# A helical minibinder against a Nocardia DUF4254 protein

A tryptophan on one helix is the landmark of this site on the DUF4254 domain-containing protein from Nocardia. With a nearby leucine and valine, it offers a nonpolar patch bordered by loops and charged side chains.

Target: MLPAKELIIAACRGLPHDNHPMLDAAGELARLHEIRERAPRFDVSKLDRRRTQLVRAVDRWITLVTPIPYESVGAEDETVGRVVDRLAELVAQTHSPIPDPPDVSSAEAWMRVSEVADSYQGLVDGLRAGTC

Starting binder: PPPSPEELERRRRELARALSELKRLVREARDADEDRGLSPELSNAPPEARAAIASATEDFISAARDALSPIFGPEELERKISEFLDWLPN

Predicted complex (target, then binder):
């Protein structure tokens, strides 16, 4: 019911995936972040409204399929949907149109992706433990 | 005896498929209303679009019951499904 971080990253990269609401949302979020970087200044609000809808869709799916209310994590208040959106943004930023070799900046970008992916996995693991 | 892990995974895939179809139909109906300058409300959709949404909603509810009944009691499950559907058009 809750995809592993590797599947979320793959969906953000645009790789084929099984039909799943969280993977669909992650992939679309990553596409929206790519478009936002190129968007004319007047079109950003529609993109941001769609991103908000996708974040809520992730969180609503989790509320449907888990017994624990999503707001159970104390003062941290990061929802899974927000973490997926952050991950999608970072993965979209690694899609530099590179024929050139990666530099130190590229390694730092993938390190940030890994850090956010671990946060996602920690939240999902906590939710799975509560479904029992 | 509970369903096998393979059967549970099949039910989860069917639930995800049913949700994707429902979301597609709702989004198409809302986009058509915006193109005509109407408020994006499902009550304004053509009768055939409303019927398709109703059928997809029934399919989603059935798939959710199948996939989630091993996890939740029936009253809690119906409440979760209802709450999800109330938020879905947004």
């Amino acid at each position: 019911m809750l995809p592993a971080k590797e599947l979320i990253i793959a969906a953000c990269r645009g790789l084929p995936h099984d039909n799943h609401p969280m993977l669909d949302a992650a992939g679309e979020l990553a596409r929206l972040h790519e478009i936002r970087e190129r968007a004319p200044r007047f079109d950003v609000s529609k993109l941001d409204r769609r991103r908000t809808q996708l974040v809520r869709a992730v969180d609503r799916w989790i509320t449907l399929v888990t017994p624990i209310p999503y707001e159970s994590v104390g003062a941290e208040d990061e929802t899974v949907g927000r973490v997926v959106d952050r991950l999608a943004e970072l993965v979209a930023q690694t899609h530099s149109p590179i024929p050139d070799p990666p530099d130190v900046s590229s390694a730092e970008a993938w390190m940030r992706v890994s850090e956010v992916a671990d946060s996602y996995q920690g939240l999902v693991d906590g939710l799975r433990a509560g479904t029992c | 005896p509970p369903p096998s892990p393979e059967e549970l995974e099949r039910r989860r895939r069917e639930l995800a498929r049913a949700l994707s179809e429902l979301k597609r139909l709702v989004r198409e109906a809302r986009d058509a209303d915006e193109d005509r300058g109407l408020s994006p409300e499902l009550s304004n959709a053509p009768p055939e679009a409303r019927a398709a949404i109703a059928s997809a909603t029934e399919d989603f509810i059935s798939a959710a019951r199948d996939a989630l009944s091993p996890i939740f009691g029936p009253e809690e499950l119906e409440r979760k499904i209802s709450e999800f559907l109330d938020w879905l058009p947004n």

In the starting model, helix 1 of the 90-residue binder lay against that tryptophan, target W61, while helices 2 and 3 met target L64. All structures and binding effects described here were computed, not measured. Each variant was made by editing the best design so far.

## N90K

The binder's last residue, N90, which made a backbone hydrogen bond with target Q53, became lysine. The variant ranked about level with the start and was not kept. Lysine found no lasting partner, while binder E83 gained a backbone hydrogen bond with target R60.

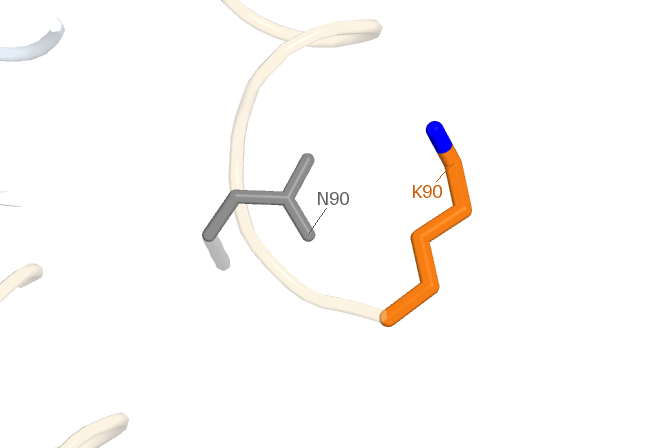
N90K, with the old binder laid onto the new pose, the old side chain gray and the new orange; target residues, blue in close-ups, are too distant to appear. Throughout, dashed lines are the polar contacts of just the one model drawn; only those that persist from model to model count as bonds in the text.

## W87F/N90Q

Binder W87, which packed against target R60 and made a backbone hydrogen bond with it, became phenylalanine, and N90, bonded to target Q53, became glutamine. Predicted binding hardly changed, so the start stayed. F87 rested on target A57 and R60, perhaps an adequate substitute here, while Q90 made no stable contact.

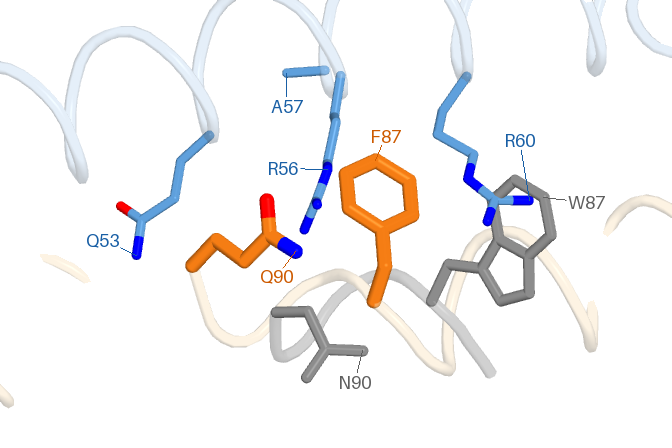
W87F/N90Q with target Q53, R56, A57 and R60.

## K80M/F84Y

Both edits fell in binder helix 3, where K80 hydrogen-bonded to the backbone of target T63 and T66 and touched L64, and F84 covered target R60 and L64. The pair scored below the start and was dropped. No reliable complex was modelled. Methionine cannot donate lysine's hydrogen bonds, but this variant did not separate the two edits.

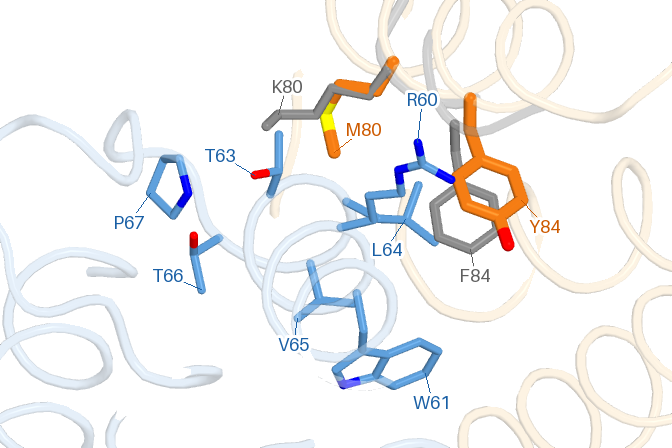
K80M/F84Y laid onto the earlier pose, with target R60, T63, L64 and T66.

## R12Q

In binder helix 1, glutamine replaced R12, which lay against target M1. The edit was predicted to improve binding and was carried forward. Q12 touched the same residue, so contacts do not explain the gain, though shedding positive charge near the target's amino terminus may have contributed.

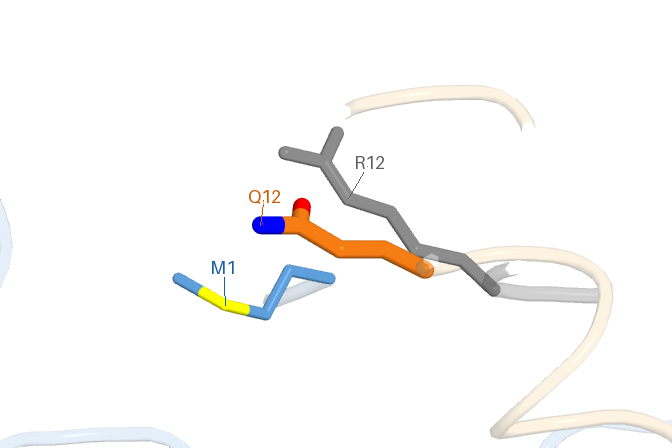
R12Q beside target M1.

## L19T/I71Q

Two nonpolar binder residues turned polar: L19 in helix 1, against target P21 and W61, and I71 in helix 2, grazing target V65. This variant ranked far higher and became the best design so far. T19 kept both partners, and Q71 brushed target V65, T66, P67 and T131. A smaller side chain may fit better beside W61, or glutamine may suit the interface rim; neither edit was tested alone.

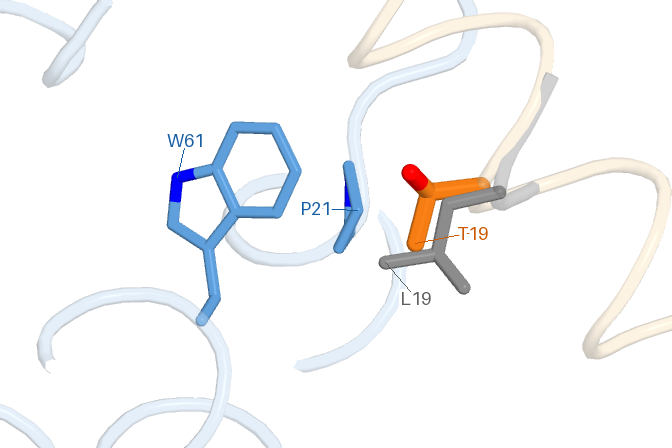
L19T with target P21 and W61.

## F72H

Histidine replaced F72, a binder loop residue resting on target V65, T66 and P67. The edit was computed to be strongly unfavorable. H72 only skimmed P67, the binder shifted, and its S20, L68 and K80 lost packing against target N19, V65 and L64, respectively. The smaller, polar ring probably anchored the loop poorly.

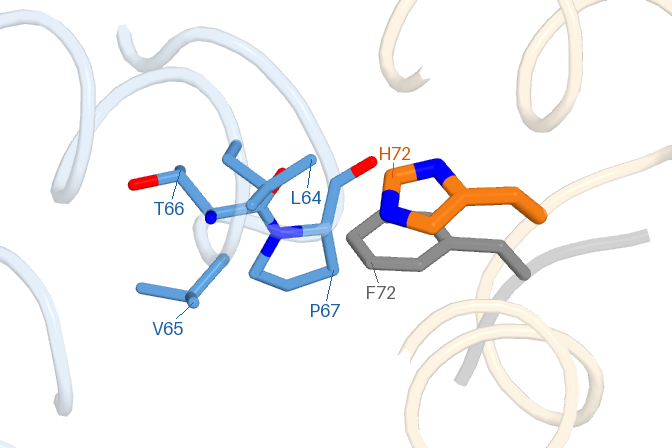
F72H with target L64, V65, T66 and P67.

## T19H

Binder T19, lying against target P21 and W61, became histidine. The variant scored far below the best design so far. H19 retained both contacts, but binder A16 lost target W61, and binder S20 lost its packing on target N19 and its hydrogen bond to the target H20 backbone. The bulkier ring may have held helix 1 away.

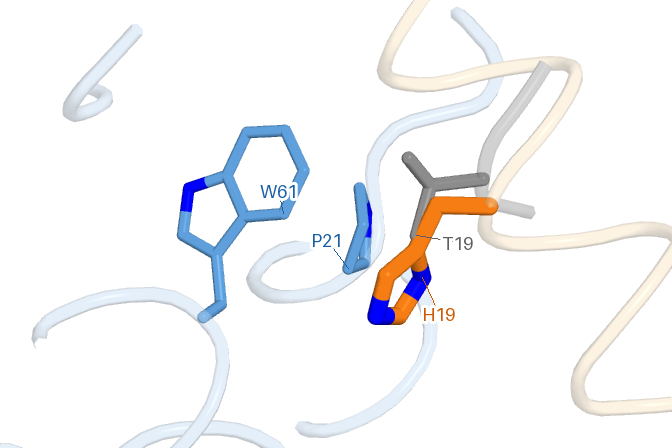
T19H with target P21 and W61.

## F72I

Isoleucine took the place of the binder's F72 ring on target V65, T66 and P67. This was expected to hurt binding greatly. I72 made no persistent contact, the pose moved, and binder L68 and K80 again lost packing on target V65 and L64. Nonpolar character alone apparently could not replace the ring's reach and shape.

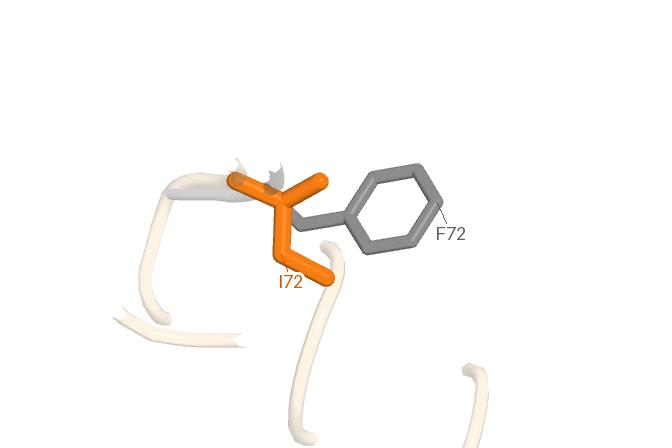
F72I, with the old binder laid onto the new pose and no target residue near enough to draw.

## F72Y/I81Y

Tyrosines replaced binder F72, on target V65, T66 and P67, and I81 in helix 3, which just reached target L64. The variant ranked far lower and yielded no dependable pose. Either the added hydroxyl at 72 or the bulk at 81 could have been responsible.

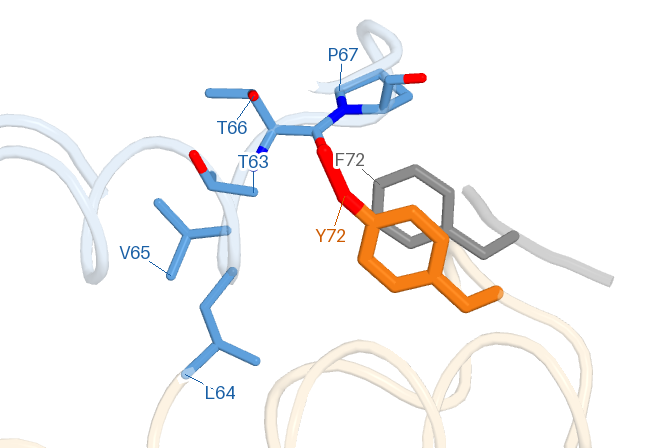
F72Y with target T63 through P67.

## L68Y

L68 in binder helix 2, seated on target L64 and V65, became tyrosine. The edit was predicted to impair binding severely. The binder could not be placed with confidence; a long ring with a polar tip plausibly crowded this nonpolar patch.

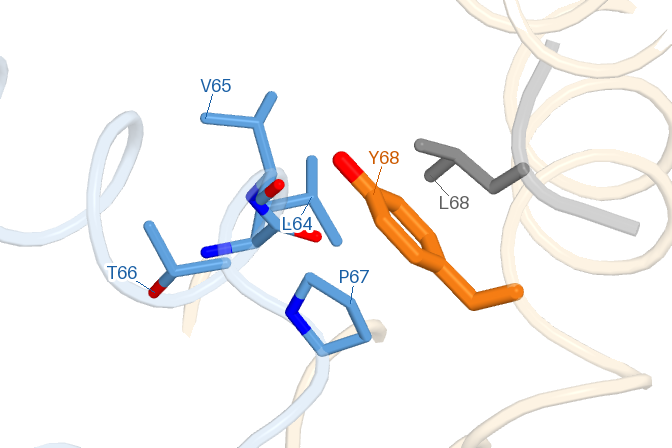
L68Y with target L64, V65, T66 and P67.

## N90L

Binder N90, by now only brushing target Q53, became leucine. The ranking was essentially unchanged, and asparagine stayed. Leucine touched Q53 just as lightly, suggesting, like lysine and glutamine before it, that this terminal side chain mattered little.

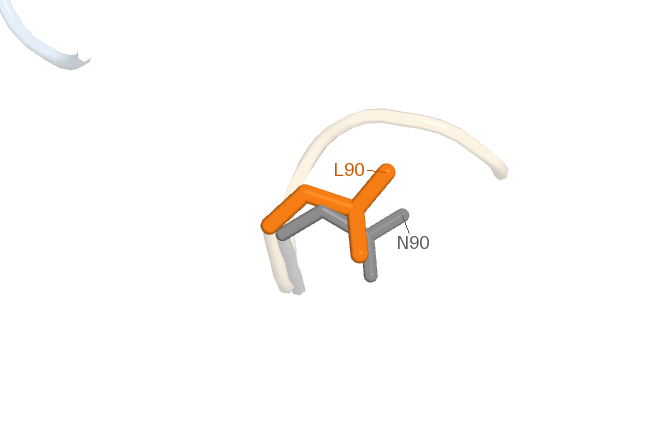
N90L, with no target residue within drawing range.

## Q12M

Methionine replaced binder Q12, which contacted target M1. The edit was computed to be neutral and was not retained. M12 reached target V65 as well as M1, to no evident benefit. That two uncharged residues fared alike fits the idea that removing arginine was what counted.

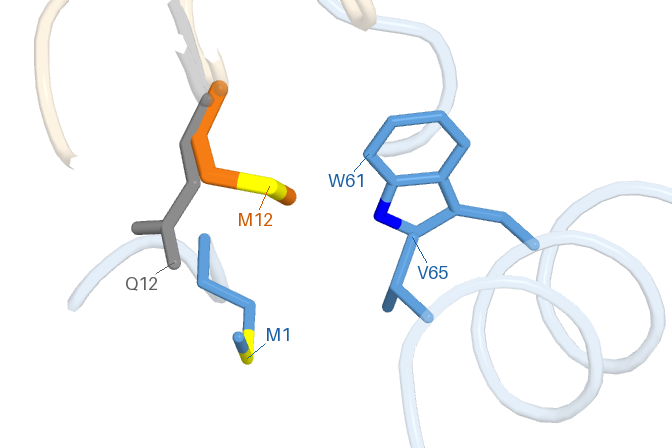
Q12M with target M1, W61 and V65.

## W87F

Binder W87, now resting on target A57 and R60, became phenylalanine without a companion edit. The variant scored far below the best design so far, and no trustworthy pose emerged. The contacts do not explain the contrast with W87F/N90Q; tolerance of the smaller ring may depend on the rest of the binder.

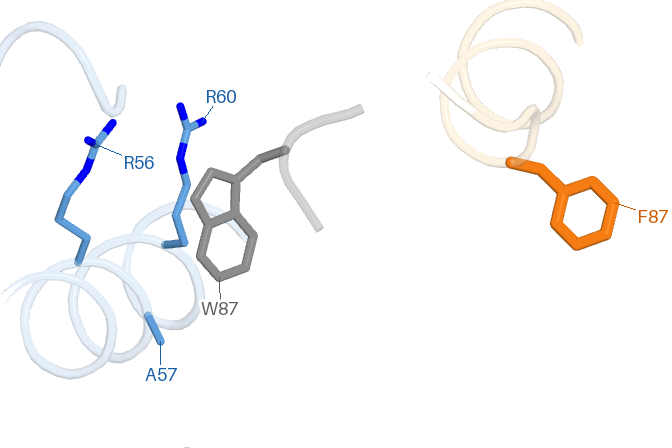
W87F laid onto the earlier pose, with target R56, A57 and R60.

## K80M

Binder K80, which lay along target L64 and bonded to the backbone of T63 and T66, was now edited alone. Methionine was computed to be highly unfavorable, leaving the binder's placement uncertain. It can mimic lysine's nonpolar stem but lacks the ammonium group that donates hydrogen bonds to backbone carbonyls, the likely cause of the loss.

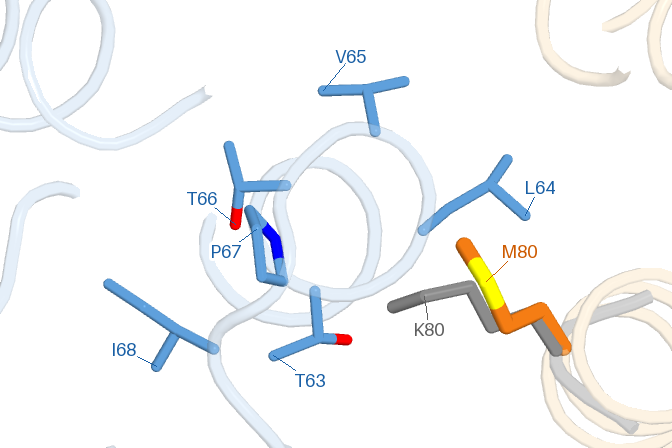
K80M laid onto the earlier pose, with target T63 through I68.

## K23A/W87F

Binder K23 in helix 1, in faint contact with target P21 and A57, became alanine, while W87, on target A57 and R60, became phenylalanine. The pair ranked far lower, with no reliable model of the complex. Since W87F alone had done likewise, little could be inferred about alanine.

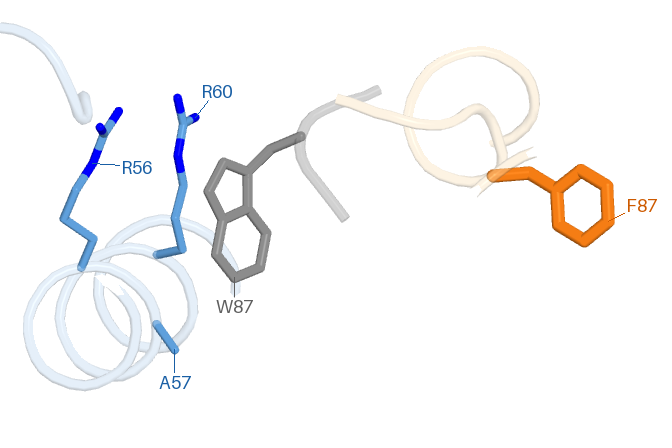
W87F from the paired variant, laid onto the earlier pose, with target R56, A57 and R60.

## L15V

L15 in binder helix 1, which leaned on target W61, was shortened to valine. The edit was expected to hurt substantially. V15 still touched W61, so no lost partner explains the drop. Valine's shorter reach and weaker preference for helices are possible reasons.

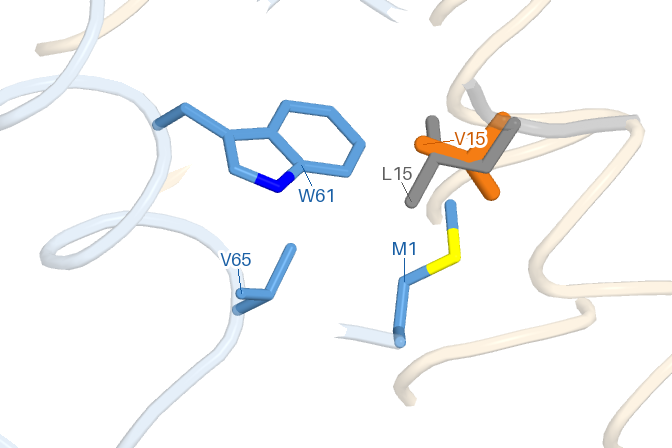
L15V with target M1, W61 and V65.

## K23M

The best design so far still carried only R12Q/L19T/I71Q when its K23, grazing target P21 and A57, became methionine. This variant scored above it, and the edit was kept. M23 settled against P21, whose nonpolar ring probably suits an uncharged, flexible neighbor better than a lysine.

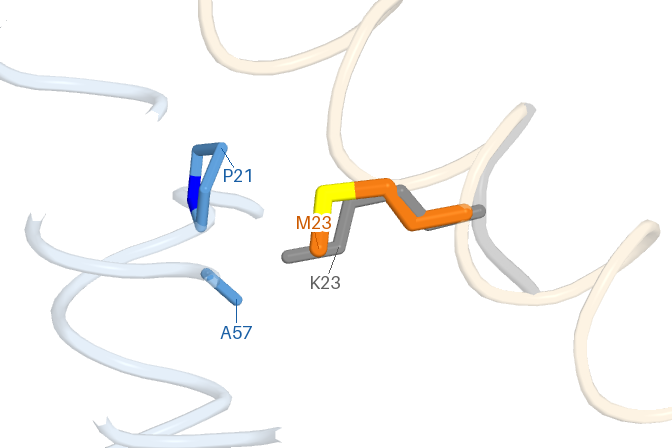
K23M with target P21 and A57.

## W87F with M23 present

Phenylalanine again replaced binder W87 over target A57 and R60. This time predicted binding was about the same, and tryptophan was retained. F87 contacted target R56, A57 and R60. Firmer packing by binder M23 may have made the larger ring less necessary, although the earlier W87F/N90Q variant was tolerated without it.

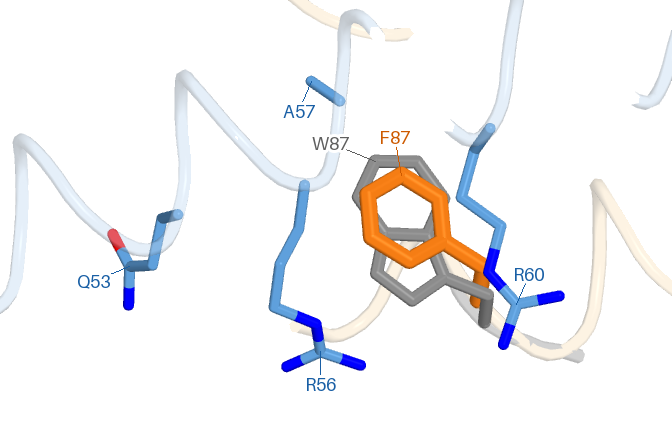
W87F with target Q53, R56, A57 and R60.

## The resulting design: R12Q/L19T/K23M/I71Q

The best design overall ranked far higher than the start and had a confidently predicted interface.

Final binder: PPPSPEELERRQRELARATSELMRLVREARDADEDRGLSPELSNAPPEARAAIASATEDFISAARDALSPQFGPEELERKISEFLDWLPN

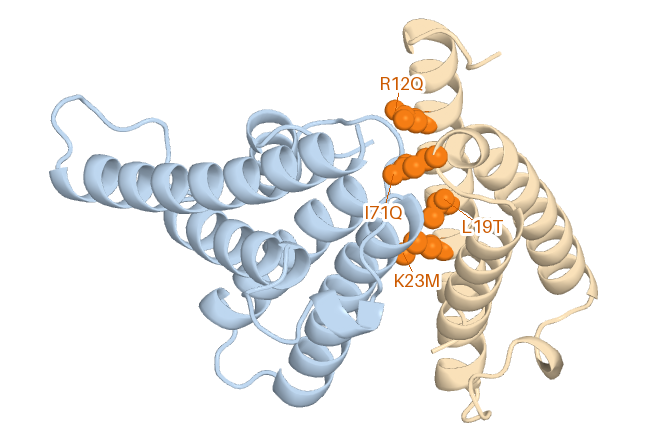
The final complex, with the target pale blue, the binder pale orange and side chains that differ from the start as orange spheres.

## What the target asks of a binder

Around target W61 and P21, the predictions favor a closely fitted helix 1, with leucine at 15, methionine at 23 and an uncharged glutamine or methionine at 12. They favor threonine over histidine at 19, though threonine's gain over leucine was seen only together with Q71. In the final model, binder A16 added packing on W61, while binder R13, S20 and R27 made polar links to target D18, D24 and E28; none of these four was varied.

Around target L64 and the following loop, the predictions favor leucine at binder position 68, phenylalanine at 72 and a lysine at 80 that can reach the target backbone. Binder F60 and F84 completed the cover over L64. Tryptophan is the safer ring at 87, whereas position 90 appears permissive.

The edits to avoid, as computed, are valine at 15, histidine at 19, tyrosine at 68, histidine or isoleucine at 72, and methionine at 80. Even swaps between nonpolar residues were sometimes predicted to be costly, so this site seems to select for side-chain shape as well as nonpolar surface.